# Editing a minibinder against a Uma2 family endonuclease

The target is a Uma2 family endonuclease from Carboxydocella.

Target sequence: MDQQQEKLYTVQDYLDLDEGARVELIGGRFYAMVPAPSRQHQKIIGKLFLNLGNYLTKKGGPCEVYLSPFDVYLSEYDVVQPDLTVICDPAKLSKRGCEGAPDLIIEVVSPSNAAMDYVKKLHLYHQFKVKEYWIVNPQSRKLTRYLLNEDYQYGEPEVYTGGTITFSLFPDLAINLEELFDE

Starting binder sequence: MPRSFLDAMVDVDAVAYWRFLKLAREALERSSGGSLSEEEENRRLQQMLDAFEELFRRIREDPELREEFRRLSSEEQFERFLEFYRERYQ

This is the structural model for those sequences.
């Protein structure tokens, strides 16, 4: 038996939600966001934000970094709230958030039953040409990085379990993974 | 040997996500003869991912189906996801 076709929700439907609603809109469907993040999740995000924020303040220029909650409007059917977002094009910043693809998105894994949510996000970020996307897993202590190549495709991801890595967007900014995952 | 997709998804293995999408794109190229525009490919990938999500939901909720899938190789698991997609969207 064919299942009943589900209604596709839009950005306007997202905007009409009660202020307390914690959802993302992906492919016209709402997905509930996880409960409050763990201590380790917050610690990792905080370390990344401080490193990027301090760097950007010293460097100058147009790039800004934002923490969730922060809306990224990718299409009429797609609104996400990444853990950490870097936008280098000021024309994309509006009162409501980011209009279009950020330059860098970082997501820190939480214990969630929404594994397909990450697969759908990977497709979404590739579709809208997000230049650099990180999935950081505190439990496995792995950082997986997707980079948009010259053909506007994500190649095989880079996996890091230790040592120092640099941001592709900011080649002179480095982080140490042992320090990042330190509890 | 490729890690089981079922196990990789439970463990939030980001490399497996990329492989899963790569296999889905390859399946579309084979069925279309490699002529899809990027926009059409993205649209069909969205439909495939919607079907795959439903099957993952059923596997999560049905222990017998989950055990059936655990006995399959990763290649057999992916083919079962494709069969499910084809039944729903073709």

Every structure and binding outcome here comes from prediction, and none has been measured.

## Step 1: V15F, F56M and R58L

Do V15F, F56M and R58L bring a gain, a loss or no change?

Prediction: A loss, so the starting design remains the incumbent, the best so far.

The binder's F15 reaches target E156 as well as P157, but M56 gives up phenylalanine's contact with target M116. Binder position 58 has no lasting contact either way. Binder L49 also leaves M116, and although F52 moves in, poorer cover for this nonpolar side chain may explain the loss.

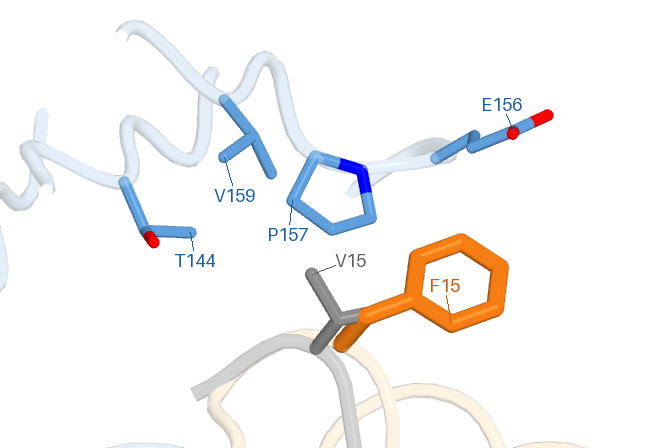
V15F near target E156 and P157, with the old side chain gray, the new one orange and target residues blue. Each close-up shows one of several predicted models, with close polar atoms joined by dashes; the text goes by what most predictions agree on, which may be fewer bonds.

## Step 2: F20Q, R25Y and D50L

Are F20Q, R25Y and D50L likely to reinforce the interaction?

Prediction: No, they likely undermine it severely.

In the incumbent, D50 forms salt bridges with target R29 and K120, which leucine cannot make. Binder F20 only grazes target M116 and V119, and binder R25 grazes target H126. The variant cannot be placed reliably, so lost charge pairing is only one possible cause.

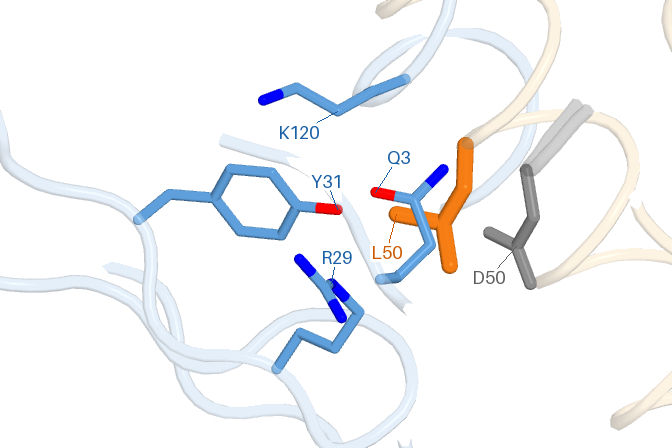
D50L beside target R29, Y31 and K120.

## Step 3: M9I, L21A and E53I

Does the variant with M9I, L21A and E53I outperform the incumbent?

Prediction: No, it underperforms by a wide margin.

All three binder positions start at the interface: M9 against target A115 and V119, L21 against V119, L122 and H123, and E53 in a salt bridge with K120. Alanine shortens a hydrophobic contact and isoleucine at 53 removes a charge. Either could matter, but no dependable complex emerges to inspect.

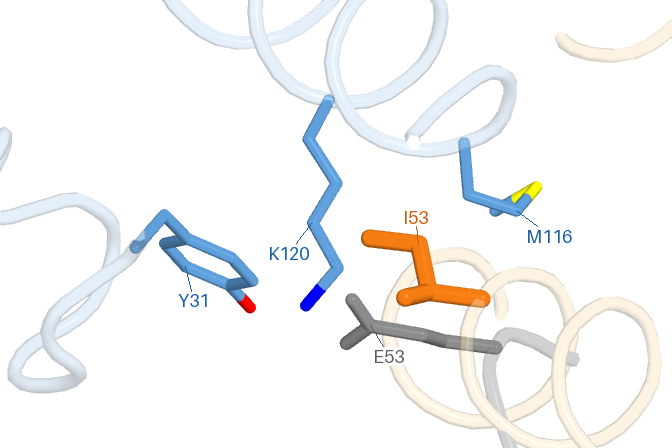
E53I laid onto the earlier design's pose, near target Y31, M116 and K120.

## Step 4: A14G and Q46Y

Are A14G and Q46Y a help, a hindrance or neither?

Prediction: A help, and both substitutions carry forward.

On the binder's third helix, Q46 hardly reaches the target, whereas Y46 lies against target I26, G27, K120 and H123. On the second helix, G14 loses alanine's contacts with target I135 and T144 but keeps the backbone hydrogen bond to Y146. The broad ring plausibly fills space better, though neither substitution is tested alone.

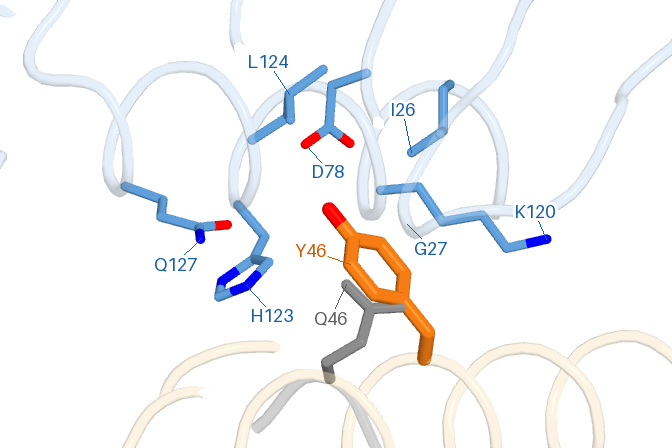
Q46Y among target I26, G27, K120 and H123.

## Step 5: G14A and Y46K

Do G14A and Y46K reduce the binder's hold?

Prediction: Yes, the hold is reduced.

Binder A14 regains target I135 and T144. Of tyrosine's partners, K46 keeps only target G27, hydrogen bonding to its backbone, and binder D50 loses its hydrogen bond to target Y31. The restored methyl group apparently cannot offset trading a ring for a flexible, charged chain.

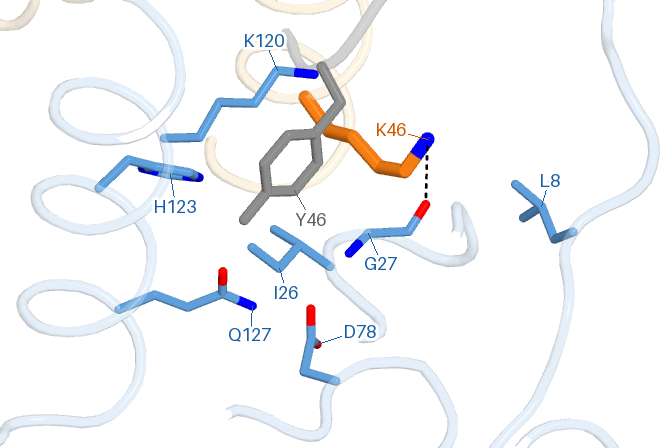
Y46K near target I26, G27, K120 and H123.

## Step 6: Y17E, R19K and R25F

Would Y17E, R19K and R25F raise or lower binding?

Prediction: Lower it sharply, most likely.

The incumbent's Y17 rests on target A115, Y118 and V119, a largely nonpolar patch where burying glutamate should be costly. F25 cannot reproduce arginine's hydrogen bond to target H123, while R19K is a mild change near target E156. The variant's placement is too uncertain to confirm these explanations.

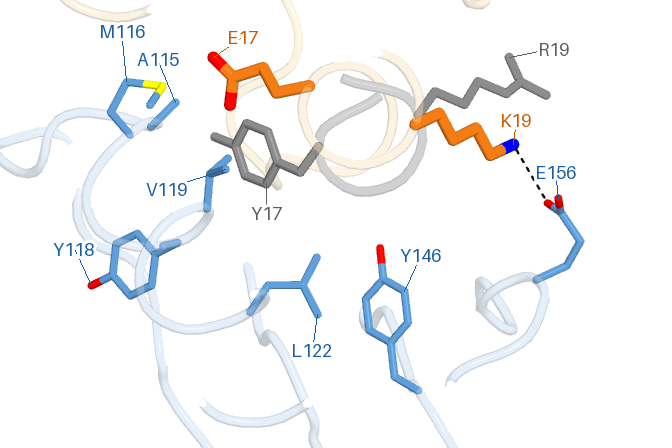
Y17E and R19K with target A115, Y118, V119 and E156.

## Step 7: G14L, W18A and Y46W

Gain, loss or no change from G14L, W18A and Y46W?

Prediction: A large loss.

Binder W18 spans target Y146 and the G155 to P157 loop, hydrogen bonding to the backbone of Y154 and G155. Alanine retains only Y146. The other substitutions add contacts, L14 with target Y118, I135 and T144, and W46 with target L124. Uncovering the loop may outweigh those additions, or the extra bulk may itself fit poorly.

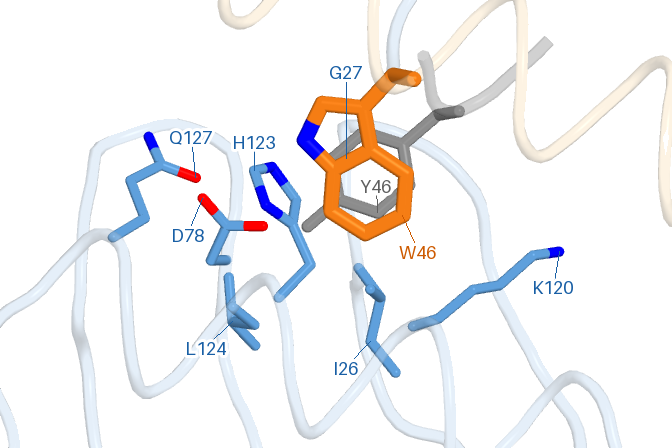
Y46W among target I26, K120, H123 and L124.

## Step 8: E39Q, R43K and E53A

Is the interaction likely to be reinforced by E39Q, R43K and E53A?

Prediction: No, it is likely much weakened.

Binder E39 and R43 merely skim the target, and their replacements are conservative. E53 lies against target M116 and pairs with K120, so losing it is the likeliest cause, even though alanine removes a possible repulsion with target D117. The model finds no convincing arrangement for this variant.

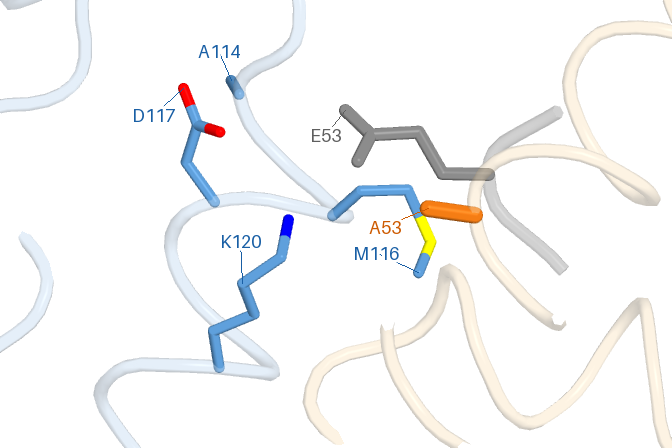
E53A near target M116, D117 and K120.

## Step 9: L21K, Q47D and L49A

Is it fair to say that L21K, Q47D and L49A improve on the incumbent?

Prediction: No, the variant falls far short.

Binder L21 covers target V119, L122 and H123, while lysine just brushes H126. A49 loses leucine's contact with target V119. Binder D47 gains a salt bridge to target R29, but that seems poor compensation for thinning the hydrophobic center of the interface.

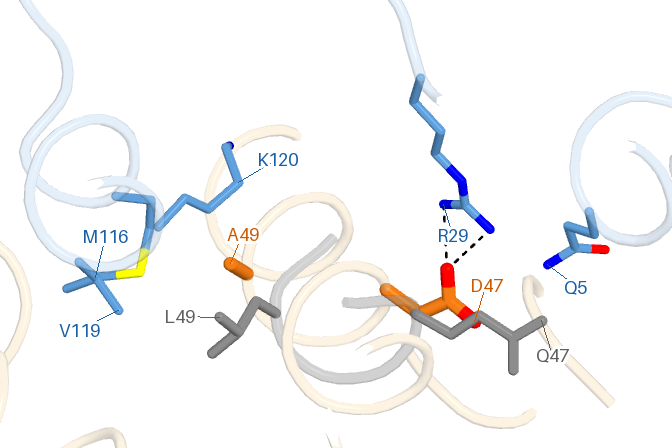
L49A and Q47D with target R29, M116, V119 and K120.

## Step 10: M9L, V12I and L49F

What is the verdict on M9L, V12I and L49F: help, hindrance or neither?

Prediction: A help, and all three join the incumbent.

Binder F49 keeps leucine's contacts with target M116, V119 and K120 and extends to H123. I12, in a binder loop, still meets target V109 and Y118, and position 9 stays peripheral. Fuller coverage of the target helix may explain the shared gain, which comes despite binder D50 losing its salt bridge to K120.

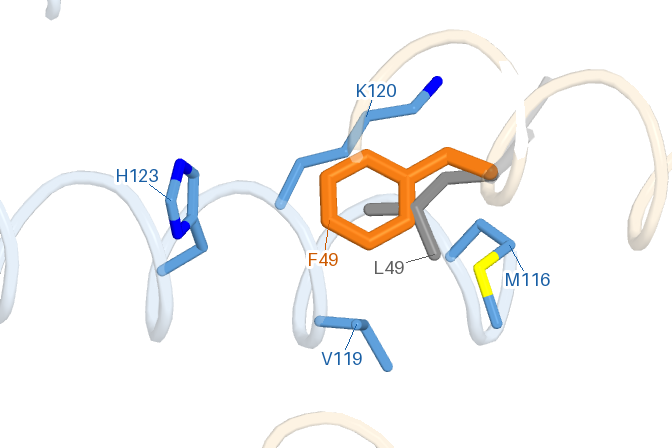
L49F with target M116, V119, K120 and H123.

## Step 11: L21F, F52I and E53V

Do L21F, F52I and E53V loosen the binder's grip?

Prediction: Yes, considerably.

Binder L21 already fits against target V119, L122 and H123, where a ring might crowd. Binder F52 and E53 both touch target M116, and valine cannot preserve the salt bridge from 53 to target K120. Without a trustworthy structure, the new contacts are unknown.

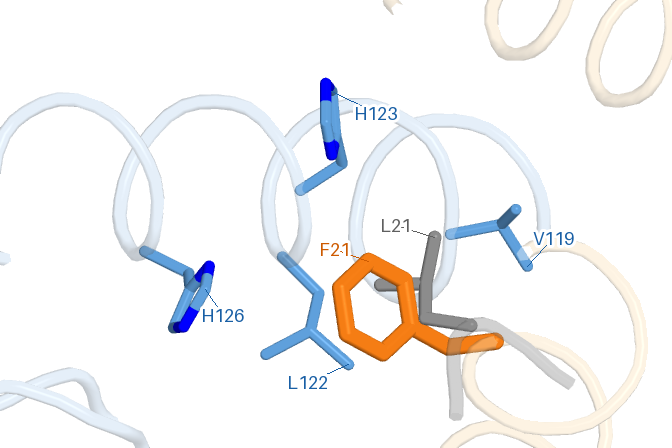
L21F beside target V119, L122, H123 and H126.

## Step 12: I12V, F49G and D50S

Relative to the incumbent, should I12V, F49G and D50S raise or lower binding?

Prediction: Lower it, most likely.

Glycine reduces the broad footprint of binder F49 to a faint touch on target H123, and S50 loses the salt bridge to target R29. V12 keeps target V109 but trades Y118 for A115. The binder also shifts position, perhaps because its third helix has lost two neighboring supports.

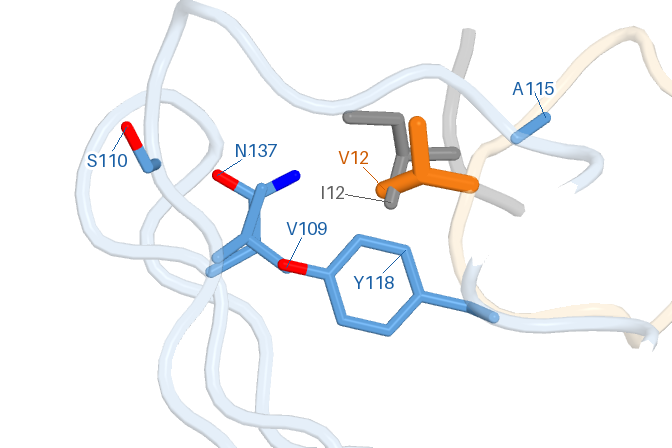
I12V near target V109, A115 and Y118.

## Step 13: W18M, N42S and F49W

Do W18M, N42S and F49W add up to a gain, a loss or no change?

Prediction: A large loss.

Methionine lacks the flat ring and hydrogen bond donor that binder W18 offers the target's Y154 to P157 loop. S42 may be too short to hydrogen bond with target H123 as asparagine does, and W49 may be too big for phenylalanine's site. These remain guesses, since the variant's binding mode is unresolved.

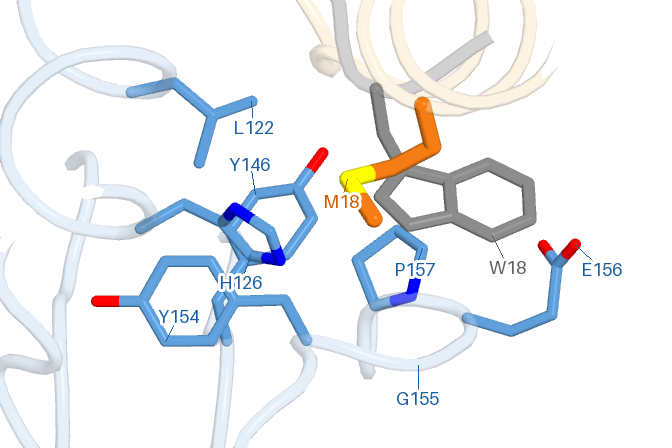
W18M beside target Y146 and the Y154 to P157 loop.

## Step 14: Y17I, W18Y and F52G

Are Y17I, W18Y and F52G likely to strengthen the interaction?

Prediction: Yes, and this variant becomes the incumbent.

Binder I17 keeps target A115, Y118 and V119 and exchanges I135 for L122, a good nonpolar match. Y18 gives up tryptophan's hydrogen bonds but still covers the target loop and also reaches L122. G52 nearly lets go of target M116. Elsewhere, binder D13 gains a salt bridge to target K142, and D11 a backbone hydrogen bond to target N137, so the benefit may be spread widely.

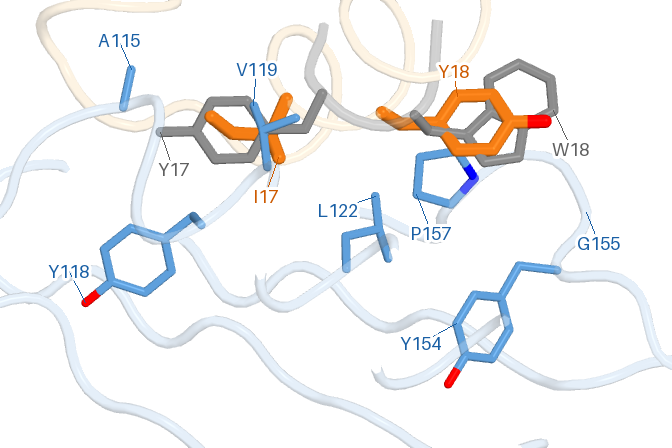
W18Y and Y17I with target Y118, V119, L122 and P157.

## Step 15: K22A and E53L

Does the variant with K22A and E53L outperform the incumbent?

Prediction: No, it does far worse.

Binder K22 makes only glancing contact with target E156, which points suspicion at E53L. Leucine could still offer target M116 a nonpolar surface, but it cannot pair with K120. No reliable complex is predicted, as with each earlier replacement of this glutamate.

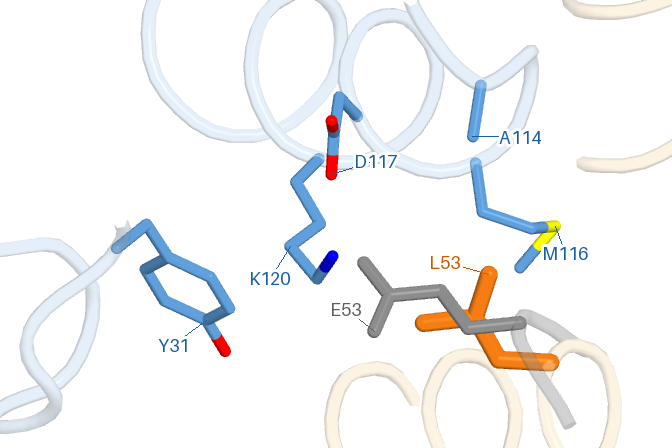
E53L near target M116, D117 and K120.

## Step 16: Y18W and Y46S

Do Y18W and Y46S help, hinder or do neither?

Prediction: Neither, really, so the incumbent stays.

Binder W18 covers the same residues as tyrosine and restores hydrogen bonds to the backbone of target Y154 and G155. S46 sheds the ring's contacts with target I26, G27, K120 and H123 but hydrogen bonds to R29. The effects may cancel, or both may be small. Either way, a ring at 46 looks dispensable in this setting.

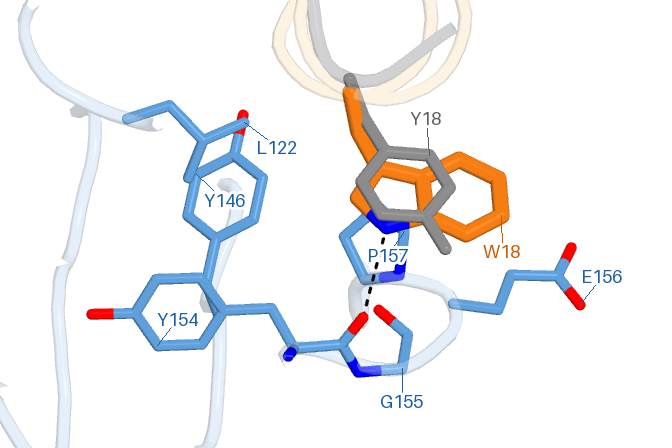
Y18W with target L122, Y146, Y154 and G155.

## Step 17: R3N, F20R and E53L

Is the binder's hold reduced by R3N, F20R and E53L?

Prediction: Yes, greatly.

R3N removes a positive charge near target K142, which might be expected to help. However, F20R puts a charge where the binder meets nonpolar target M116 and V119, and E53L again removes the partner of target K120. Either could explain why the variant finds no clear seat on the target.

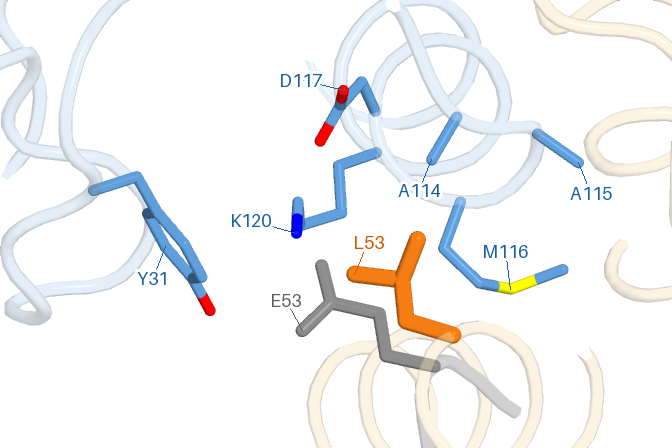
E53L laid onto the earlier design's pose, with target M116, D117 and K120.

## Step 18: L9Y, G14I and D50K

Would L9Y, G14I and D50K be expected to raise or lower binding?

Prediction: Lower it, and by a lot.

Binder K50 abandons aspartate's links to target R29 and Y31 and pairs with target E6 instead. I14 adds contacts with target I135 and T144, yet neighboring binder residues lose their bonds to target N137 and K142, suggesting that its bulk displaces the binder loop. Position 9 stays at the fringe, beside target A115.

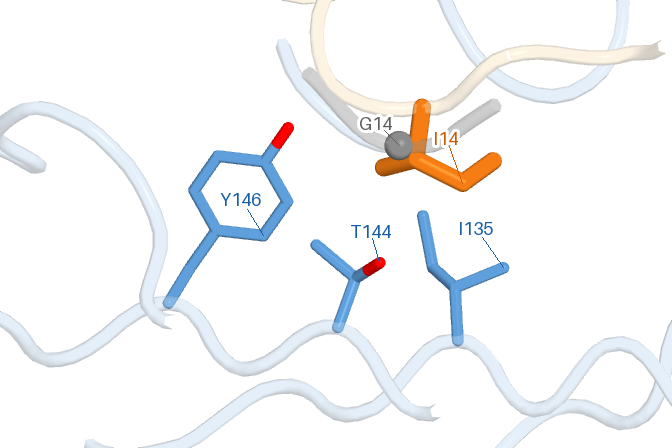
G14I against target I135, T144 and Y146.

## The resulting design

The best design comes from step 14 and is predicted to bind far better than the start. It carries M9L, V12I, A14G, Y17I, W18Y, Q46Y, L49F and F52G.

Final binder sequence: MPRSFLDALVDIDGVAIYRFLKLAREALERSSGGSLSEEEENRRLYQMFDAGEELFRRIREDPELREEFRRLSSEEQFERFLEFYRERYQ

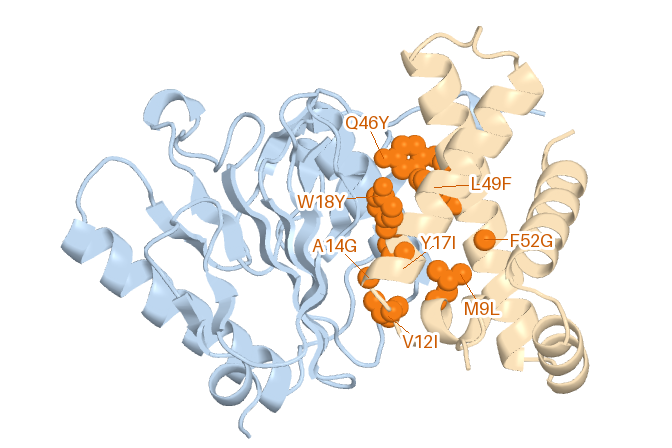
The final complex, with the target pale blue, the binder pale orange and side chains that differ from the start as orange spheres.

## What this target wants from a binder

Every step combines substitutions, so preferences at single positions are inferences.

The predictions favor hydrophobic cover for the target helix bearing M116, V119, L122 and H123, supplied by binder I17, F20, L21 and F49, with F56 and I12 alongside. They favor an aromatic residue at binder 18, tyrosine or tryptophan, against the target's G155 to P157 loop, and a small residue at 14, where the backbone bonds to target Y146. Tyrosine suits binder 46, though serine is tolerated alongside W18.

Around that center, they favor binder acids facing target bases: E53 with K120, D50 with R29 and possibly D13 with K142. E53 gives the most consistent signal, since every variant lacking it is predicted to be far worse.

The changes to avoid are removing the acids at binder 50 and 53, putting charges at 17, 20 or 21, cutting 18, 21 or 49 down to a tiny side chain, and adding bulk at 14. Larger is not automatically better either, as variants with F21 or W49 also fare poorly in the predictions.